The target is a guanine nucleotide exchange factor MSS4-like protein from Parasitengona, and the sequence used here may represent one domain of it.

Target sequence: MSTNKSEFCDNEGMNTCEVICKRCSCLILREKQAVFADKQIDVPLTEVTGDSQSETLNEQWCVENMYQFENMGFSNTVNDCKFLVCAECEYGPLGVHFIKLNKSYLCWQRVINKCN

The starting design is a 93-residue minibinder: NKLESSLRKNKLLKELRDAMKSAIEKSKKGEKIDEEEFDRAAEEAISMVKDEEIKRELEKVIKLFEELIKKGGYYEEAKKLIEAVFYLMLSDQ

Co-folded model of the target and the binder:
Amino acid sequence: MSTNKSEFCDNEGMNTCEVICKRCSCLILREKQAVFADKQIDVPLTEVTGDSQSETLNEQWCVENMYQFENMGFSNTVNDCKFLVCAECEYGPLGVHFIKLNKSYLCWQRVINKCN
Amino acid sequence: NKLESSLRKNKLLKELRDAMKSAIEKSKKGEKIDEEEFDRAAEEAISMVKDEEIKRELEKVIKLFEELIKKGGYYEEAKKLIEAVFYLMLSDQ
Repeated sequence: MSTNKSEFCDNEGMNTCEVICKRCSCLILREKQAVFADKQIDVPLTEVTGDSQSETLNEQWCVENMYQFENMGFSNTVNDCKFLVCAECEYGPLGVHFIKLNKSYLCWQRVINKCN
Repeated sequence: NKLESSLRKNKLLKELRDAMKSAIEKSKKGEKIDEEEFDRAAEEAISMVKDEEIKRELEKVIKLFEELIKKGGYYEEAKKLIEAVFYLMLSDQ
């Protein structure tokens, strides 16, 4: 299923829909809180398969201020990064927080863009 | 697996973020915040930080945040202070 950028982004690349957790449906971002980023990020798989494999994801919501998150948790630090997790149910990894950049990238494939 | 997190730590981070965000919204409406509750949320969150210099910086930034909230009208500056608080907290751990 292809995802169309114009469906989820305004002309400035900001999210036009809410973002919610796939597992528990809690609100992660309100509208107009994140900016689209076409950025390659390696993120561990969410499924328990018995190994430590990652996949490369390319479509992200970039968030620069924690003020903008409604529900976000963070893992312990791994290689100068923290993984994003749902603060309500700990489902994740949902994306990556780069400590030195002070930026969070929330992966489109790991959340639901909930449009009205 | 590689994903380790703490429900308690993430709960305290969320509570501090919510308290700071609520303080901004109340200030915009001309409402007073509950300073004792805000201070308690800040103290609990700061207690998770191990680096003493980061603790001192957090205390200063949070105090400045409260001062701006009490004055009113400095909402963009207050939001930048939220960013600074969480930059510091996430850098420690």

The site spans a helical segment of the target carrying M66 and Y67, a neighboring loop with F69, E70 and N71, and strands carrying G73, F74, K82, F83, V85 and N102. Further loops contribute S75 to V78, E90 and P93. The starting binder meets this surface with helices 1 and 4 and both terminal loops.

All structures and binding effects described here are computed, not measured. Each step applies its edits to the baseline, the best design up to that point, and is judged against it. Edited residues always belong to the binder.

## Step 1: Positions 3 and 24

With L3->K and I24->V, predicted affinity falls. Binder L3 lies against a nonpolar patch formed by target F83, V85, G92 and P93, whereas lysine leaves the patch and only grazes target E90. In helix 1, valine is one carbon smaller than isoleucine and loses steady contact with target Y67. Either loss of nonpolar contact could explain the result, and neither edit is kept.

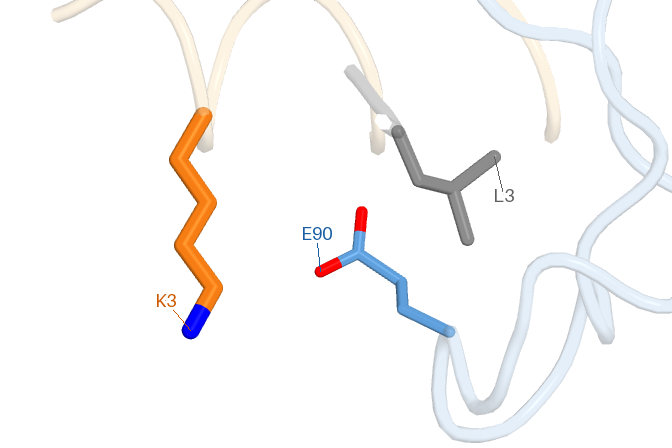
L3->K near target E90, with the old binder laid onto the new pose, the old side chain in gray, the new one in orange and target residues in blue. Here and below, any dashes link polar atoms that lie close in one sampled model; some don't hold up in repeat predictions, and the text doesn't count them.

## Step 2: Positions 3, 21 and 90

Combining L3->G, K21->Q and L90->K decreases predicted affinity sharply. The variant cannot be placed reliably on the target, so only the old contacts offer clues. Glycine removes the side chain that covers the target's F83 patch, and glutamine cannot reproduce the salt bridge from binder K21 to target E70. Lysine at 90 would put a positive charge where leucine meets target F74, H97 and the already positive K82. The baseline stands.

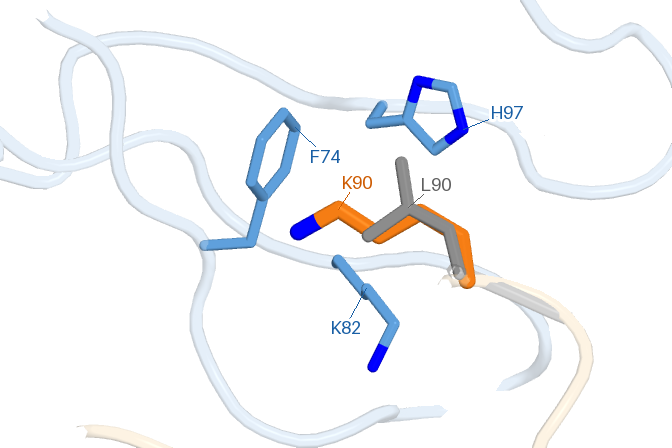
L90->K beside target F74, K82 and H97, with the variant laid onto the earlier design's pose.

## Step 3: Positions 18 and 25

Predicted affinity decreases after D18->E and E25->D. Both helix 1 edits preserve charge but change reach. Binder E25 hydrogen bonds to target Y67, which the shorter aspartate hardly reaches, while the longer E18 makes only marginal contact with target E70. A new hydrogen bond from binder K14 to target N71 apparently does not compensate, and the pair is dropped.

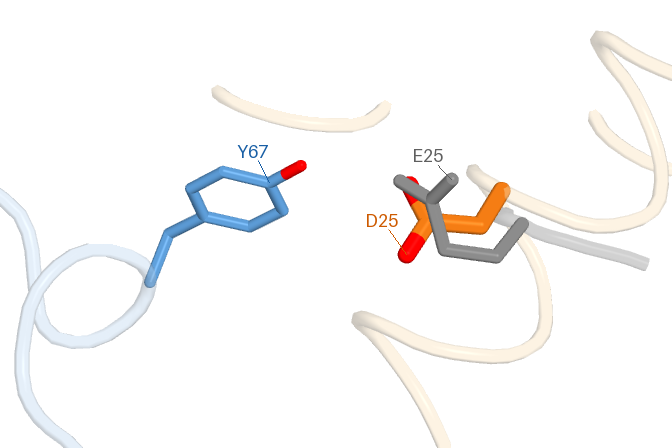
E25->D next to target Y67.

## Step 4: Positions 7 and 86

L7->A and F86->Q bring a large fall in predicted affinity. Alanine retains little of the leucine's contact with target E90. Glutamine still meets target M66, but a polar amide is probably a poorer partner for methionine than an aromatic ring. Farther along helix 4, Y87 loses target N102 and L90 loses target H97. New hydrogen bonds to target N71 and K82 do not rescue the variant, which is set aside.

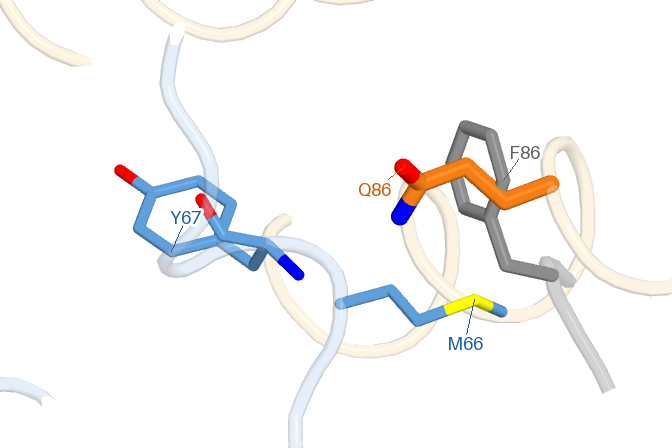
F86->Q with target M66 and Y67.

## Step 5: Positions 3 and 90

When L3->A is paired with L90->F, predicted affinity falls steeply. Alanine gives up the target's F83 patch. Phenylalanine at 90 stays against target F74 and makes a backbone hydrogen bond to target K82, but lacks the leucine's packing with K82 and H97. The whole binder shifts, perhaps because one anchor shrinks while another grows bulkier. The starting design remains the baseline.

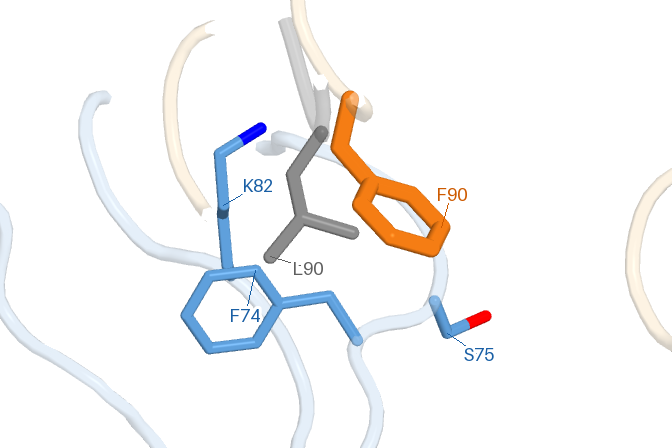
L90->F near target F74, S75 and K82, with the old binder superimposed on the new pose.

## Step 6: Positions 10 and 93

The edits N10->L and Q93->Y greatly decrease predicted affinity, and no dependable binding arrangement emerges. In the baseline, binder N10 rests on target G73 and hydrogen bonds to the backbone of target F74. Leucine is similar in size but has no polar group for that bond. Binder Q93 bonds to target T77 through its backbone, which tyrosine could in principle still do. That makes position 10 the likelier cause, though the edits are not separated. Both are discarded.

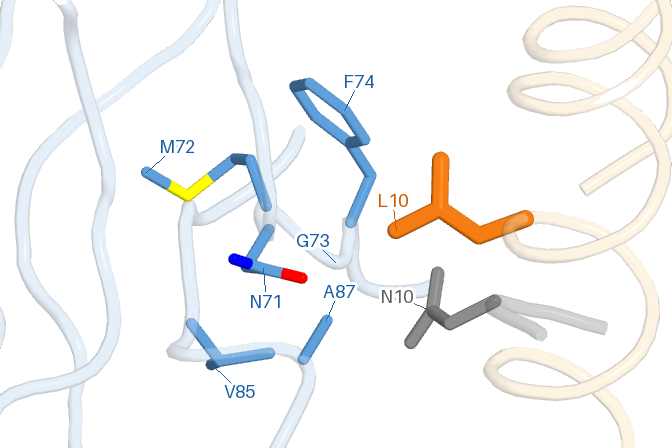
N10->L among target N71, M72, G73, F74, V85 and A87.

## Step 7: Positions 86 and 90

Predicted affinity falls with F86->Y and L90->M. Both new side chains touch more of the target: tyrosine adds Y67 to M66, and methionine adds M66 while keeping F74, K82 and H97. However, binder K21 and K79 no longer lie against target Y67, and binder Y87 loses target N102. The local gains may come at the expense of the surrounding fit, and the baseline is unchanged.

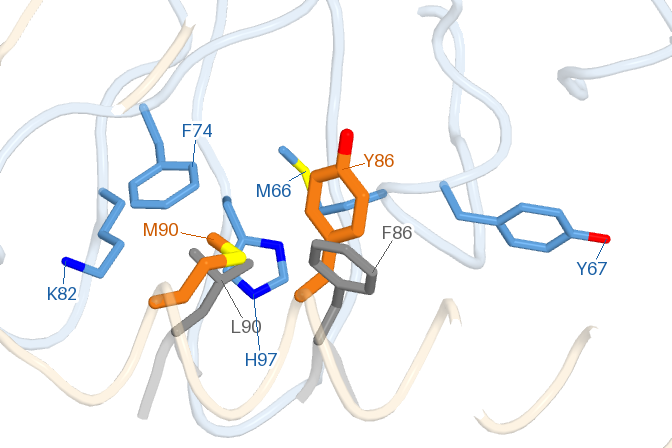
L90->M and F86->Y with target M66, Y67, F74, K82 and H97.

## Step 8: Positions 24 and 83

Introducing I24->E and E83->S decreases predicted affinity. Position 24 trades nonpolar contact with target Y67 for a hydrogen bond, and binder K79 also comes off that ring. Serine at 83 still bonds to target N102 but no longer lies against target N65. A hydrogen bond that competes with water may be a poor exchange for covering the tyrosine. Neither edit goes forward.

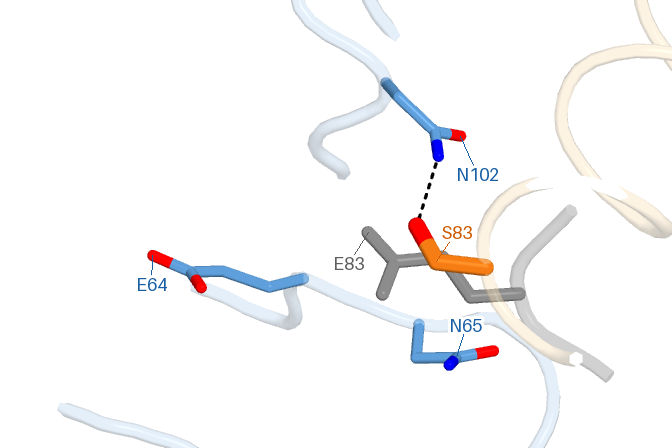
E83->S near target E64, N65 and N102.

## Step 9: Positions 17 and 82

With R17->K and I82->M, predicted affinity rises. Lysine preserves the arginine's hydrogen bonds to the backbone of target F69 and E70, and its carbon chain now lies against target M66 and Y67 instead of M66 and E70. Methionine at 82 maintains contact with Y67 from helix 4. Binder L13 also reaches M66, and binder E83 both touches and hydrogen bonds to Y67.

A closer fit around the target's helical segment is a plausible explanation, although the credit cannot be divided. Both edits enter the baseline.

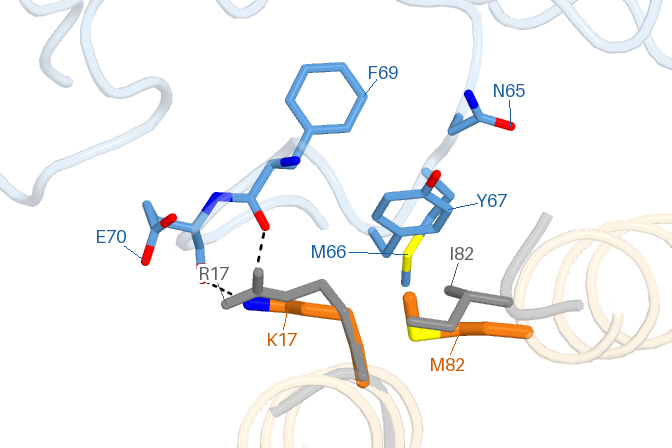
R17->K and I82->M around target N65, M66, Y67, F69 and E70.

## Step 10: Positions 87 and 93

Y87->H and Q93->N leave predicted affinity essentially unchanged. Histidine sits against target N102 as tyrosine does, suggesting that either ring serves. Binder Q93 only brushes the target in this baseline, and asparagine forms a hydrogen bond to the backbone of target T77. Such a bond may be worth little at a mobile chain end. The step 9 baseline is retained.

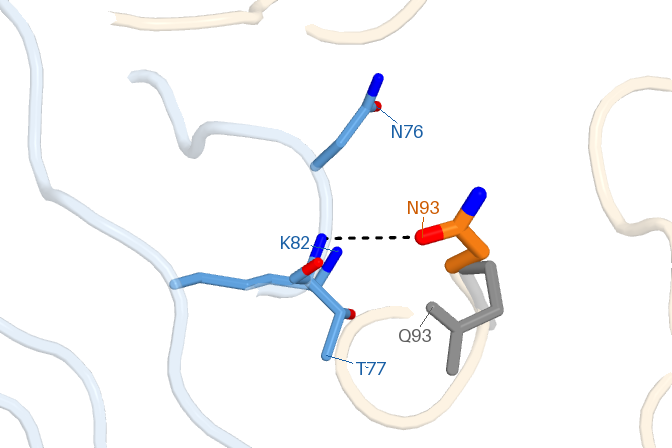
Q93->N beside target N76, T77 and K82.

## Step 11: Positions 9 and 90

A large decrease in predicted affinity follows K9->P and L90->Y. Binder K9 has little contact to lose, but proline lacks a backbone NH and may distort helix 1. Tyrosine at 90 keeps target M66 and F74 and gains a backbone hydrogen bond to target K82, while losing H97. Binder L13 and F86 both separate from M66. Helix distortion, crowding by the larger ring, or both could be responsible, and the edits are rejected.

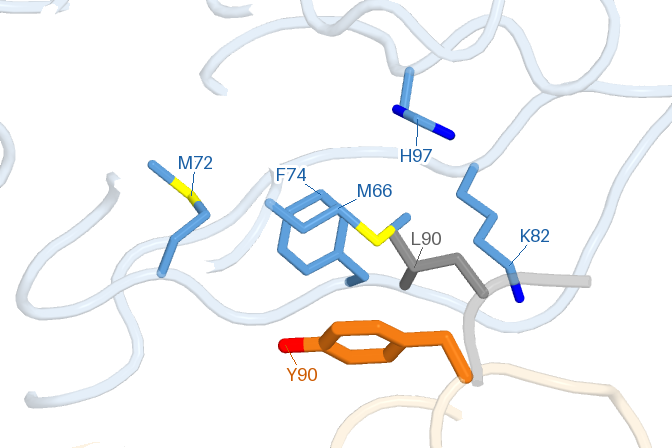
L90->Y among target M66, M72, F74, K82 and H97.

## Step 12: Positions 10 and 86

Predicted affinity falls sharply on combining N10->K with F86->Y. The binder's placement becomes too uncertain to read new contacts. Lysine is probably too long to reproduce the asparagine's close approach to target G73 and the F74 backbone, and tyrosine adds a hydroxyl to the ring that meets target M66. Since F86->Y is compatible with a defined pose in step 7, suspicion falls mainly on position 10, though the backgrounds differ. The baseline holds.

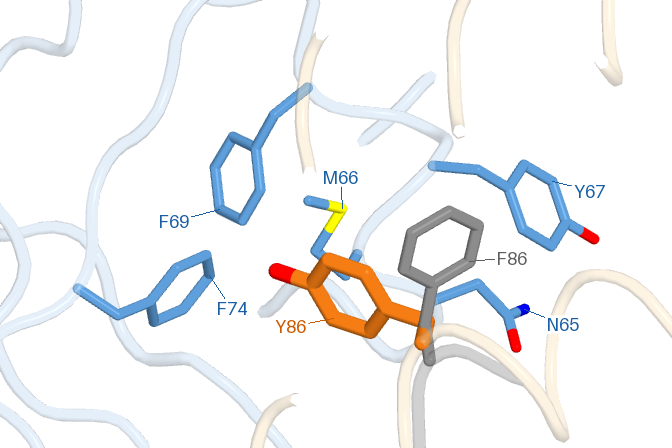
F86->Y near target N65, M66, Y67, F69 and F74, with the variant overlaid on the earlier design's pose.

## Step 13: Positions 61, 78 and 79

Together, V61->T, A78->L and K79->L increase predicted affinity. Binder K79 only skims target Y67 in the baseline, whereas leucine settles against it, giving the ring a nonpolar partner. Binder F86 also gains target Y67 and F74, although other contacts are lost, including the hydrogen bond from binder E83 to Y67.

Positions 61 and 78 have no steady target contact before or after, so any contribution is presumably indirect, through the binder's own fold. All three edits are carried forward.

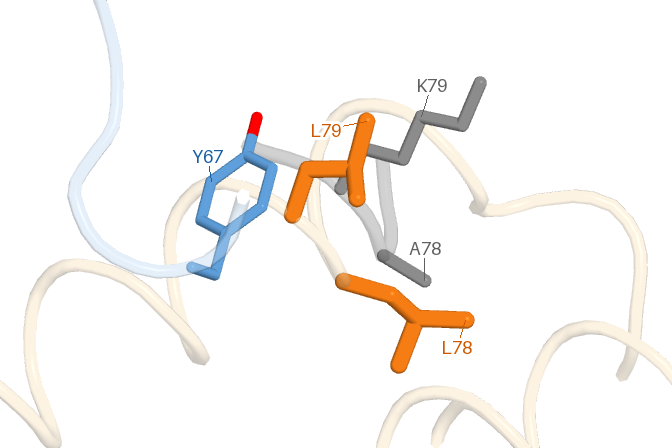
K79->L and A78->L with target Y67.

## Step 14: Positions 83 and 90

After E83->K and L90->F, predicted affinity decreases greatly. The charge reversal at 83 replaces a hydrogen bond to target N102 with one to target N65. Phenylalanine at 90 adds target M66 and H97 to its neighbors but loses the backbone hydrogen bond to target K82. Binder K9 also ends up near K82, a potentially repulsive pairing. As in step 7, wider contact at position 90 accompanies a poorer prediction, and the pair is not adopted.

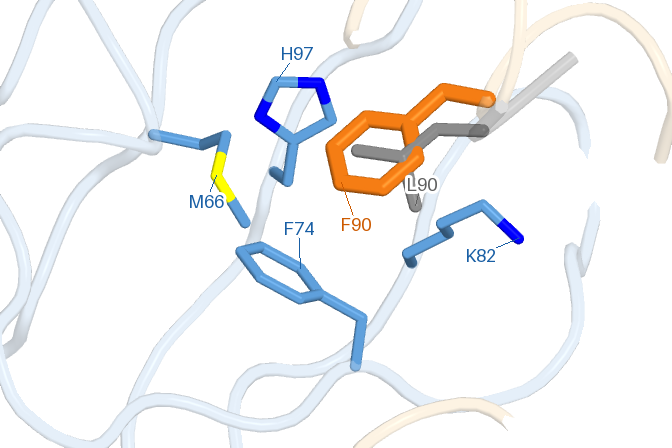
L90->F with target M66, F74, K82 and H97, the old binder being aligned to the new pose.

## Step 15: Positions 3 and 14

Predicted affinity rises with L3->F and K14->I. Phenylalanine keeps the leucine's contacts with target F83, V85 and P93 and extends to S75, so its broad ring may cover this patch more fully. Isoleucine at 14 touches target N71 as lysine does, without the charge. Binder E4 gains a backbone hydrogen bond to target N76, and binder E83 meets target N65 and M66.

The gain comes despite binder D92 losing its bonds to target T77 and its salt bridge with target K82. Both edits join the baseline, with their separate effects unresolved.

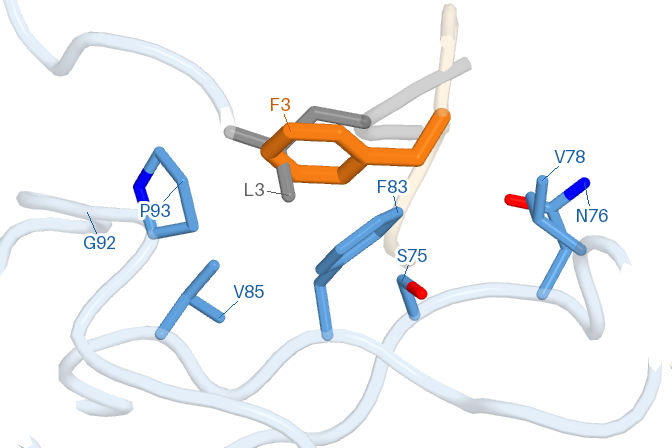
L3->F among target S75, N76, V78, F83, V85, G92 and P93.

## Step 16: Positions 90 and 93

L90->D and Q93->S produce a steep fall in predicted affinity, leaving no trustworthy model of the complex. Aspartate would place a charge against target F74, a likely penalty even with the target's positive K82 nearby. In this baseline, binder Q93 engages target S75, N76, T77 and K82, and serine may be too short to maintain all of that network. Neither edit is kept.

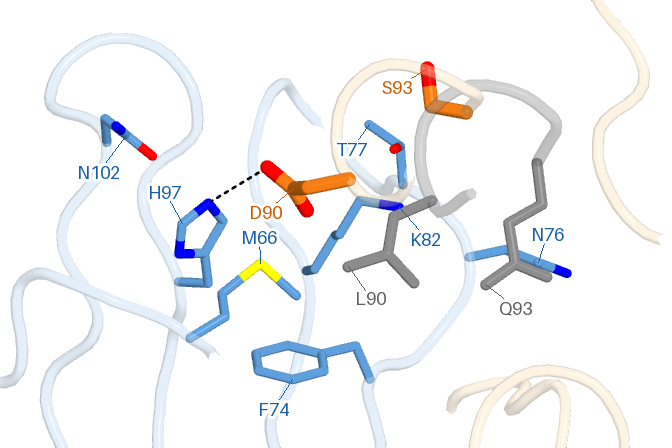
Q93->S and L90->D near target M66, F74, N76, T77, K82, H97 and N102.

## The resulting design

The best design is the baseline from step 15, with predicted affinity far above that of the start and a confidently modelled interface. It carries L3->F, K14->I, R17->K, V61->T, A78->L, K79->L and I82->M.

Final sequence: NKFESSLRKNKLLIELKDAMKSAIEKSKKGEKIDEEEFDRAAEEAISMVKDEEIKRELEKTIKLFEELIKKGGYYEELLKLMEAVFYLMLSDQ

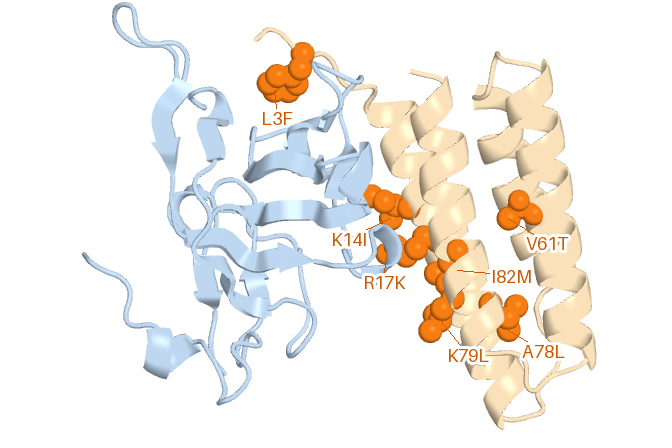
The whole final complex, with the target in pale blue, the binder in pale orange and side chains that differ from the start as orange spheres.

## What the target wants

The predictions favor nonpolar cover over three areas of the target, although every step combines edits and preferences at single positions remain inferences. The target's F83, V85 and P93 patch suits a large hydrophobic residue at binder position 3, with phenylalanine in the best design. Target M66 and Y67 suit the cluster of binder L79, M82 and F86. Target F74 and K82 suit leucine at binder position 90, where every replacement tried, whether aromatic, charged or methionine, belongs to a variant with lower predicted affinity.

The favored polar contacts often involve the target's backbone. They call for asparagine at binder position 10 to bond to F74, and lysine at 17 to bond to F69 and E70. The best design also keeps binder K21 for its salt bridge with target E70, and binder E83 for its bonds to target M66, Y67 and N102. Binder positions 87 and 93 appear to tolerate histidine and asparagine, respectively.

The predictions argue against small or charged residues at binder position 3, losing the amide at 10, adding polarity at 86 and placing proline within helix 1. They also discourage shortening the side chains at 7, 24 and 25, and trading nonpolar cover of target Y67 for a hydrogen bond.